The target is a DUF211 domain-containing protein from Thermoproteaceae. Its site combines one side of a helix with neighbouring strands and loops, and the binder is a helical miniprotein of 65 residues.

Target sequence: MSGGDEPLLRRVVLDVDAPSELEIIKLANELGRIKGVAAVYVKVEETDVGVLGLRIVMEGSIDFNEIRRVIEVNGAVIRSIDEVSVGEYILKG

Starting binder: GPTISDVSDFYVRTYRAGAFNERTLEEFERLAAEVVRSEPELAEALRRRLQLFEYRYEKALAAQQ

On the target, the acidic Asp17, Glu21, Asp48 and Glu72 accompany a mostly nonpolar patch made of Ala18, Pro19, Val51, Val73 and the stretch from Gly75 to Val77. The binder's first helix reaches target Glu72, Asp17, Val77 and Arg79, while its third covers the patch and extends to Glu21 and Asp48.

All structures and binding effects here are computed, not measured. Each variant is made from the baseline, the best design so far, and compared with it.

## Variant 1: Y15R+E39S

Binder Tyr15, in the first helix, rests against target Arg79, while the binder's loop residue Glu39 has no steady partner. The variant ranks far worse, and no reliable bound arrangement emerges. An arginine facing Arg79 may be repelled, though the loop swap could also contribute.

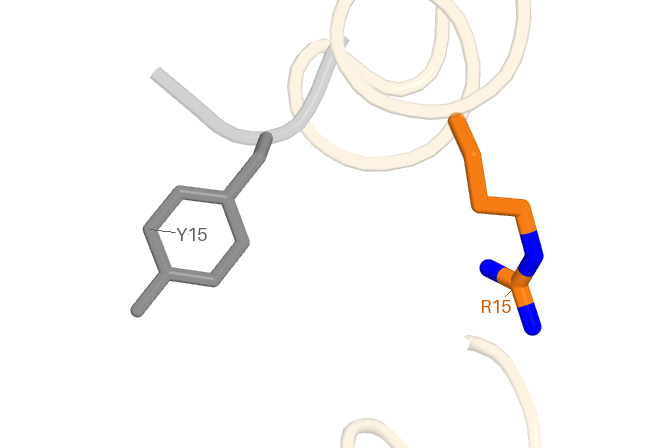
Y15R, with the old binder laid onto the new pose, the old side chain gray and the new one orange; no target residue (blue in close-ups) is near enough to draw. Here and below, any dashes link polar atoms that lie close in one sampled model; only those that persist from model to model count as bonds in the text.

## Variant 2: Y11F+Q51H

Binder Tyr11 hydrogen-bonds to target Asp17 and lies against Val77, and binder Gln51 hydrogen-bonds to target Glu21. The pair is predicted to be strongly deleterious. The binder cannot be placed with confidence, perhaps because phenylalanine lacks the hydroxyl for Asp17 and histidine imitates glutamine poorly.

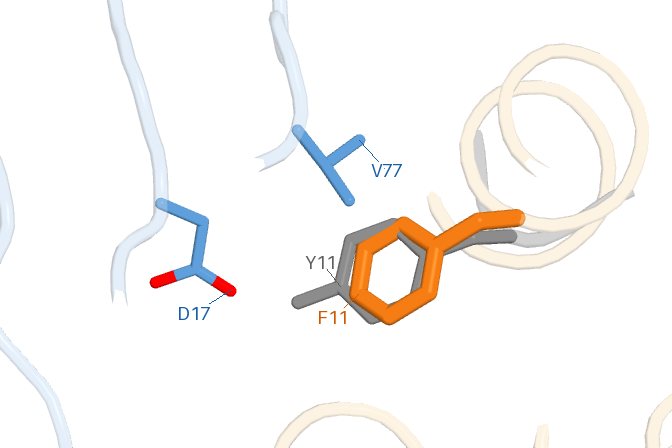
Y11F with target Asp17 and Val77.

## Variant 3: Y11N+A45L

These swaps shorten binder Tyr11, the partner of target Asp17, and enlarge binder Ala45, which sits on target Val73 from the third helix. The result comes out far behind in the prediction, without a dependable pose. Asparagine probably lacks tyrosine's reach, and leucine may crowd a close approach.

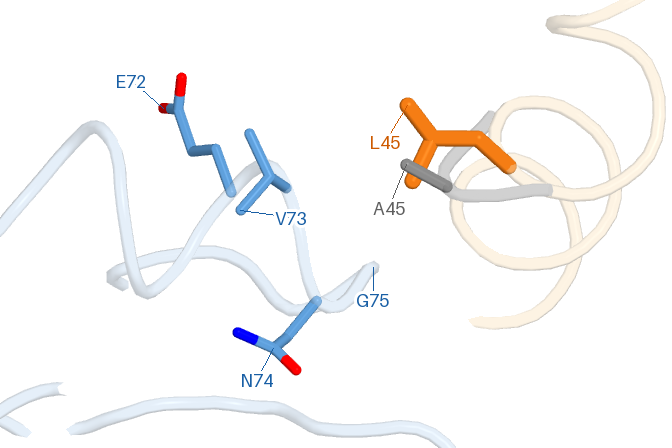
A45L with target Glu72, Val73, Asn74 and Gly75.

## Variant 4: Y11F+R47K

Binder Tyr11 gives up the hydroxyl that meets target Asp17, and lysine replaces binder Arg47, salt-bridged to target Glu21. This ranks far worse, and the placement is again uncertain. Since lysine keeps the charge, suspicion falls on the hydroxyl, but Y11F is not tested alone.

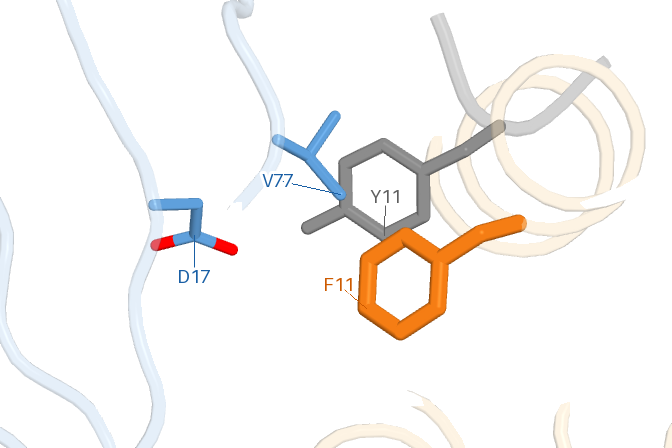
Y11F beside target Asp17 and Val77.

## Variant 5: L42D+Q51N

In the binder's third helix, Leu42 grazes target Val73 and Gln51 bonds to target Glu21. The modelled interaction gets much weaker. Asp42 finds no partner, Asn51 only brushes Glu21, and binder Arg49 stops leaning on target Ala76. The shorter amide probably cannot span the gap, and an extra carboxylate may suit this acidic site poorly.

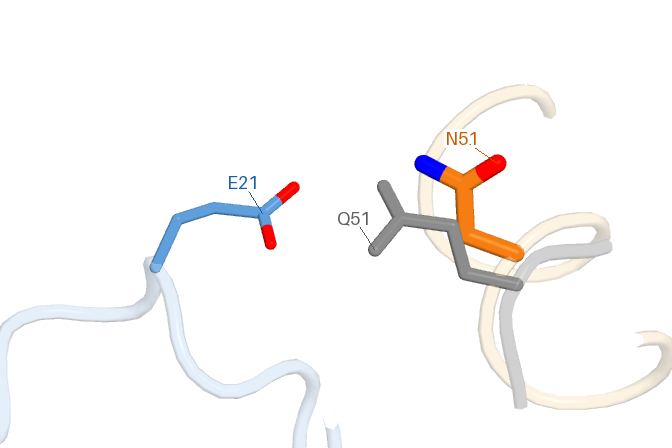
Q51N with target Glu21.

## Variant 6: I4R+R48V

Binder Ile4 touches target Glu72, while binder Arg48 lies across target Pro19, Glu21 and Gly75 and bonds to the Asn74 backbone. The variant falls far behind in the prediction. Arg4 forms a salt bridge with Glu72 but also meets target Arg69, and Val48 retains Pro19 and Gly75. Binder Ser5 and Arg47 lose their links to target Glu72 and Glu21, respectively. Those losses, and valine's poor fit in helices, may outweigh the new bridge.

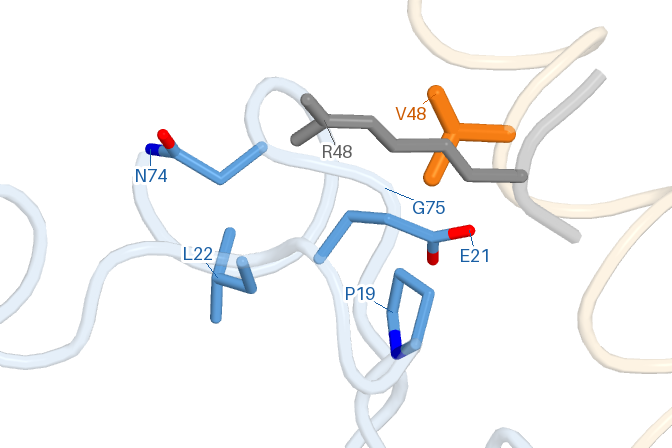
R48V with target Pro19, Glu21, Asn74 and Gly75.

## Variant 7: R48M+R49P

Binder Arg48, over target Pro19, changes along with its neighbour Arg49, which contacts target Glu72 and Gly75 through Val77 and bonds to the Ala76 backbone. The design ranks worse. Met48 keeps Pro19 and Gly75, but Pro49 reaches only Gly75. Proline cannot donate a hydrogen bond and likely strains the helix, though new links from binder Ser5 and Asp9 to target Arg68 may partly compensate.

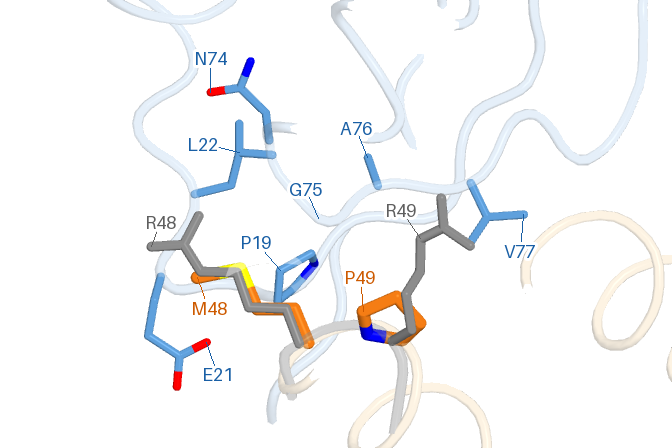
R48M+R49P with target Pro19, Glu21 and Asn74 through Val77.

## Variant 8: A43R+R48G

Binder Ala43 has no steady target contact, whereas binder Arg48 gives up the whole side chain that spans target Pro19, Glu21 and Gly75. The modelled interaction gets stronger, and both swaps enter the baseline.

Arg43 has no steady partner either, and Gly48 just skims Pro19 and Gly75. Binder Gln51 gains a hydrogen bond to the backbone of target Gly50, while binder Arg47 loses its bridge to Glu21. Removing the side chain may let the helix settle in a way that valine and methionine do not, and Arg43 preserves the net charge. Neither swap can be credited alone.

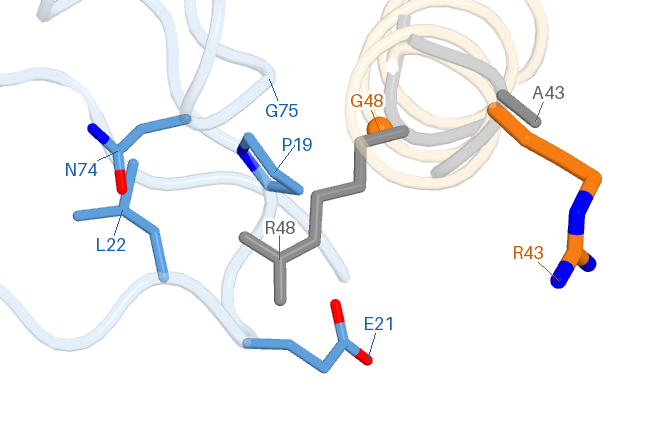
A43R+R48G with target Pro19, Glu21, Asn74 and Gly75.

## Variant 9: L42F+A45T

Binder Leu42 and Ala45 both face target Val73, the leucine only marginally. Enlarging them is predicted to be highly deleterious. Phe42 remains peripheral and Thr45 adds a bond to the Val73 backbone, but binder Ile4 leaves target Glu72, and binder Arg49 shifts its packing from target Ala76 to Val77. The added bulk may nudge the binder out of position.

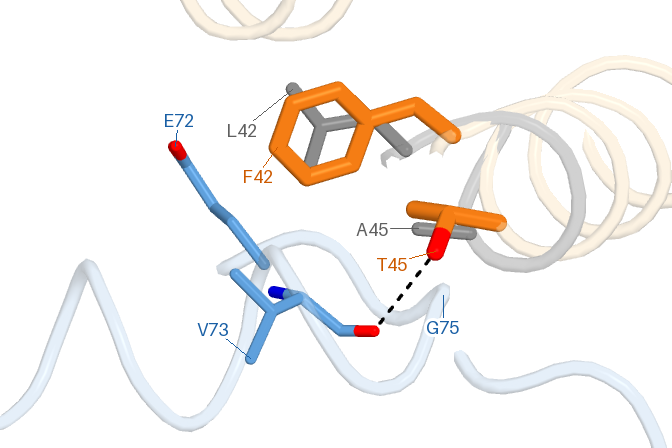
L42F+A45T with target Glu72, Val73 and Gly75.

## Variant 10: R16N+Y55M

Binder Arg16 is at the edge of contact with target Arg79. Binder Tyr55, late in the third helix, hydrogen-bonds to target Asp48 and rests on it and Val51. This variant ranks far worse. Asn16 has no lasting contact, and Met55 lies on target Val49, Gly50 and Val51. Nonpolar contact apparently cannot replace the bond to Asp48.

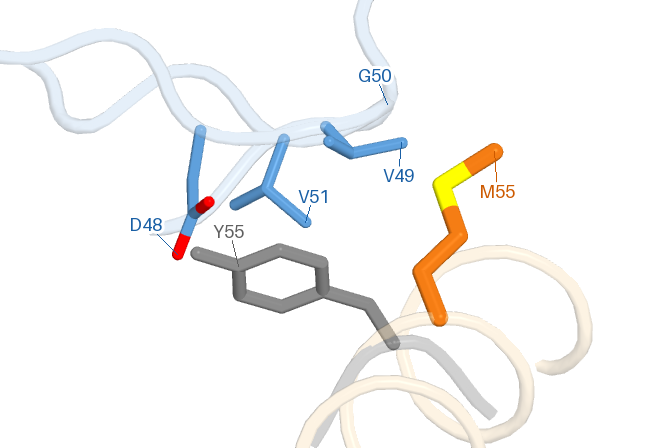
Y55M with target Asp48, Val49, Gly50 and Val51.

## Variant 11: L52F+R56H

Binder Leu52 nestles among target Asp17, Ala18, Pro19 and Val51, and binder Arg56 pairs with Asp17, close to the like charge of target Arg79. The prediction puts the variant far behind, with no trustworthy docking. Phenylalanine may be too large for this spot, and the shorter, mostly neutral histidine is unlikely to sustain the salt bridge.

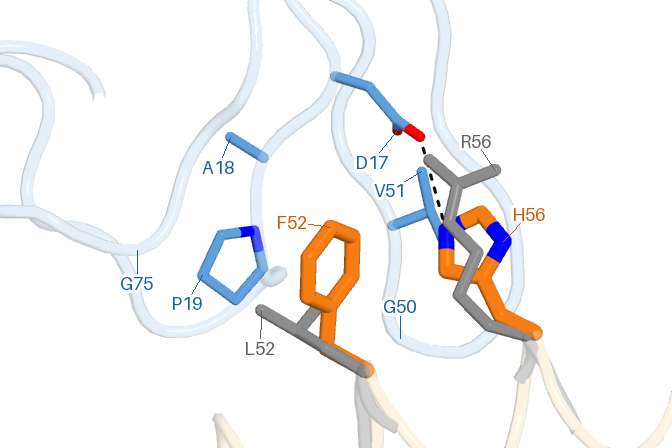
L52F+R56H, with the old binder laid onto the new pose, near target Asp17, Ala18, Pro19 and Val51.

## Variant 12: R16I+A45L

Aliphatic side chains replace binder Arg16, which skims target Arg79, and binder Ala45, seated on target Val73. The modelled interaction weakens sharply. Ile16 has no steady partner, while Leu45 reaches both Val73 and target Gly75. Binder Arg49 gains contacts too, but binder Ile4, Ser5 and Ser8 lose their links to target Glu72. Leucine plausibly acts as a wedge that lifts the first helix.

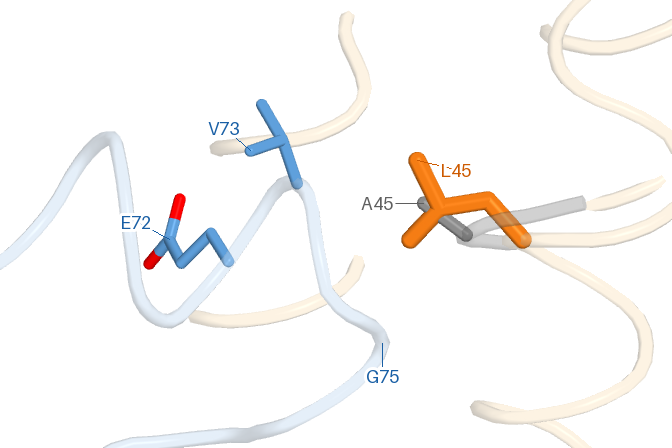
A45L with target Glu72, Val73 and Gly75.

## Variant 13: A45L+L52M

Binder Ala45, on target Val73, now changes together with binder Leu52, on the patch around target Pro19. The combination ranks far worse. Met52 keeps leucine's partners and Leu45 adds target Gly75, yet binder Ile4 and Arg49 no longer press against target Glu72. This again suggests crowding at position 45, although methionine may carry its own cost.

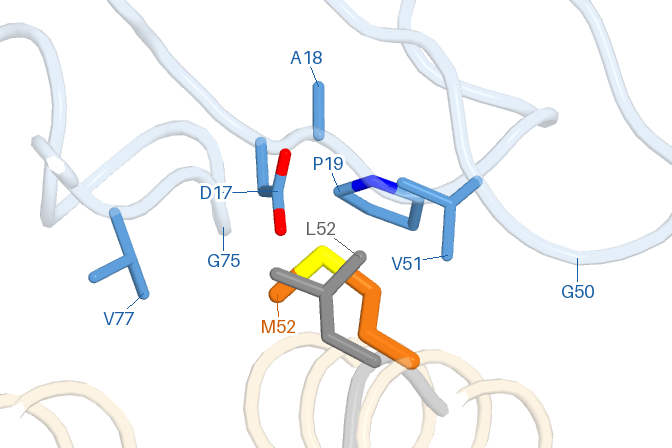
L52M with target Asp17, Ala18, Pro19 and Val51.

## Variant 14: S8N+Y11L

Binder Ser8 and Tyr11 hydrogen-bond to target Glu72 and Asp17, respectively. The variant comes out behind in the prediction. Asn8 hardly reaches Glu72, Leu11 holds only target Val77, and binder Ile4, Ser5 and Ala45 lose contacts. Binder Val12 now meets Glu72 and binder Tyr15 takes over the bond to Asp17, which may explain why the setback is smaller than with the earlier Tyr11 swaps.

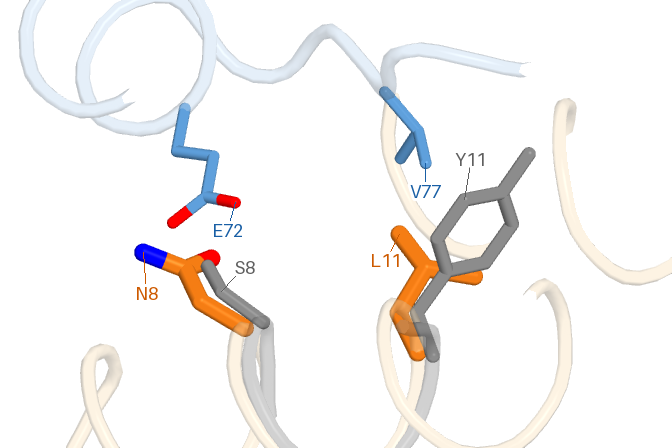
S8N+Y11L, with the old binder laid onto the new pose, beside target Glu72 and Val77.

## Variant 15: A32Q+R49Q

Binder Ala32, in the second helix, makes no steady target contact. In the current baseline, binder Arg49 lies against target Glu72 and Ala76 and bonds to their backbones. The pair is predicted to be strongly beneficial, and both swaps are carried forward.

Gln49 keeps the bond to the Ala76 backbone and fits against target Gly75 and Val77, while its own main chain hydrogen-bonds to that of Gly75. Binder Leu52 also gains Ala76 and Val77. A shorter side chain that still donates hydrogen bonds seems to let the helix sit closer. The contacts point to R49Q, but a contribution from A32Q cannot be excluded.

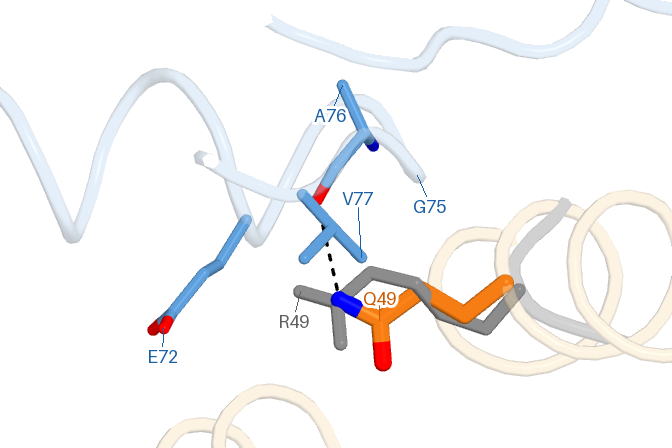
R49Q with target Glu72, Gly75, Ala76 and Val77.

## Variant 16: S5D+L52Q

Binder Ser5 bonds to target Glu72, and binder Leu52 now spans target Asp17 through Pro19, Val51, Ala76 and Val77. The modelled interaction gets weaker. Asp5 forms a salt bridge with target Arg68 but sits near the negative Glu72. Gln52 bonds to the backbones of target Ala18 and Gly75 while giving up Val51, Ala76 and Val77. Repulsion and reduced nonpolar burial probably outweigh the new bonds.

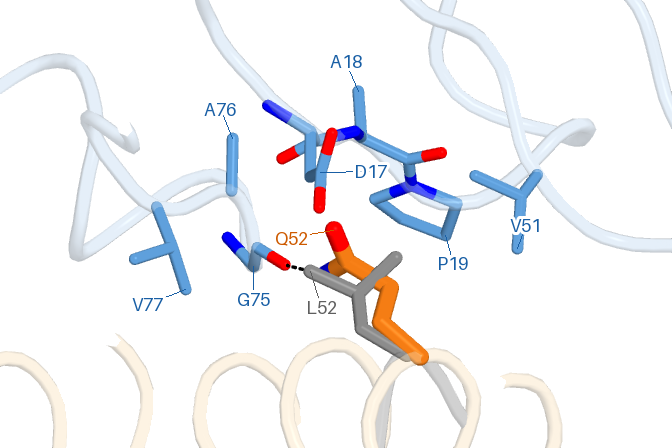
L52Q with target Ala18, Pro19, Val51 and Gly75 through Val77.

## Variant 17: Y11S+Q51Y

Binder Tyr11 joins target Asp17 and Val77, while binder Gln51 bonds to target Glu21 and the Gly50 backbone. This design ranks far worse. Ser11 scarcely reaches Val77, and Tyr51 simply leans on Gly50. The hydrogen bonds disappear at both positions, which is the likely cause.

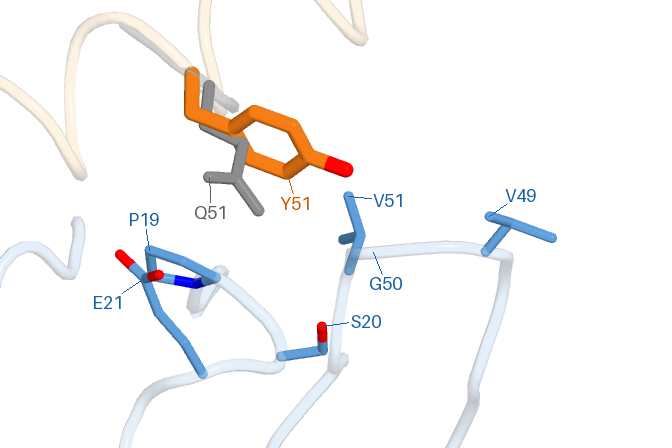
Q51Y with target Pro19, Glu21, Gly50 and Val51.

## Variant 18: I4H+S5I

Binder Ile4 rests on target Glu72, and binder Ser5 hydrogen-bonds to it. Reversing this nonpolar and polar pattern is predicted to be deleterious. His4 now supplies a bond to Glu72, and Ile5 lies against target Arg68. With one set of contacts traded for a similar one, the reason is unclear.

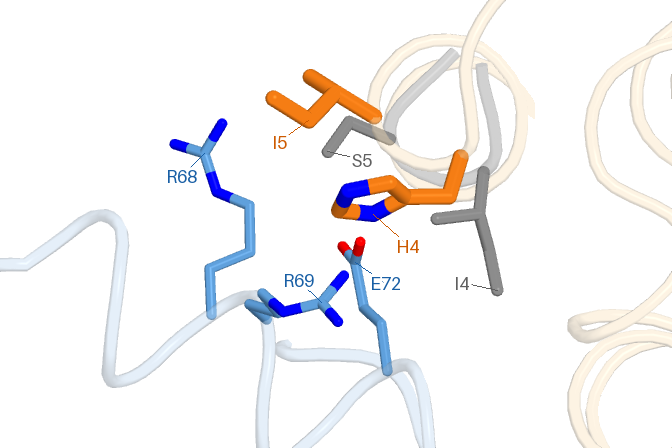
I4H+S5I with target Arg68, Arg69 and Glu72.

## Variant 19: Q51Y+L52N

Binder Gln51 links target Glu21 and Gly50, and binder Leu52 covers the nonpolar patch. The variant lands far behind in the prediction. Tyr51 touches Glu21 without bonding to it. Asn52 bonds to the backbones of target Asp17 and Gly75, but its packing shrinks to Asp17 and Ala18. As with glutamine, polar bonds seem a poor exchange for leucine's coverage.

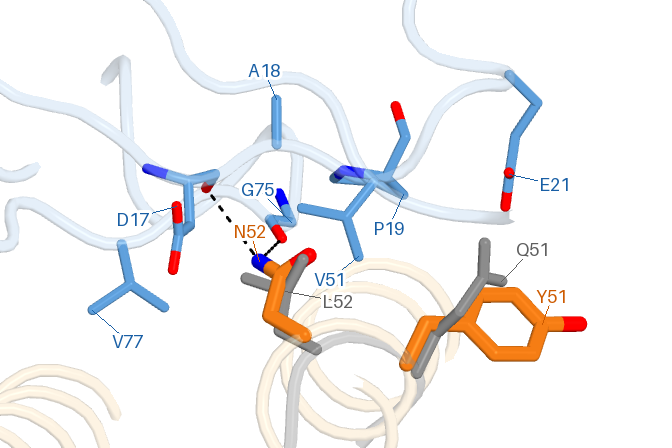
Q51Y+L52N with target Asp17, Ala18, Pro19, Glu21 and Gly75.

## The resulting design

The best design is variant 15, which carries A32Q+A43R+R48G+R49Q. It ranks far better than the start, and its interface is predicted with confidence.

Final binder: GPTISDVSDFYVRTYRAGAFNERTLEEFERLQAEVVRSEPELREALRGQLQLFEYRYEKALAAQQ

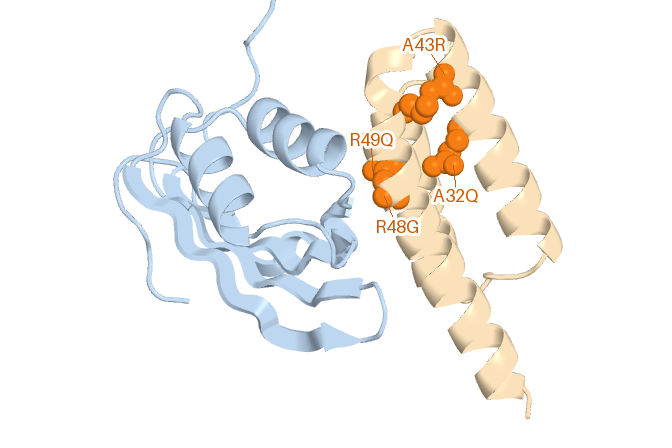
The whole final complex, with the target pale blue, the binder pale orange and the side chains that differ from the start as orange spheres.

## What this target wants

The predictions favor a third helix lying close against the target's nonpolar patch. On the binder, that means a small Ala45, Gly48, a Gln49 that bonds to the target backbone, and an aliphatic Leu52 at the centre.

Around this core, they favor donors matched to the target's acids: binder Ser5 and Ser8 for Glu72, Tyr11 and Arg56 for Asp17, Gln51 for Glu21, and Tyr55 and Lys59 for Asp48. Binder Ile4 adds packing against target Glu72, and binder Tyr15 engages target Arg79.

They disfavor extra bulk at binder position 45, proline at 49, polar or aromatic replacements at 52, and swaps that drop the hydrogen bonds at 11, 51 or 55. New local contacts often come at the expense of others, especially those to target Glu72. Because all swaps come in pairs, each single-position preference remains an inference.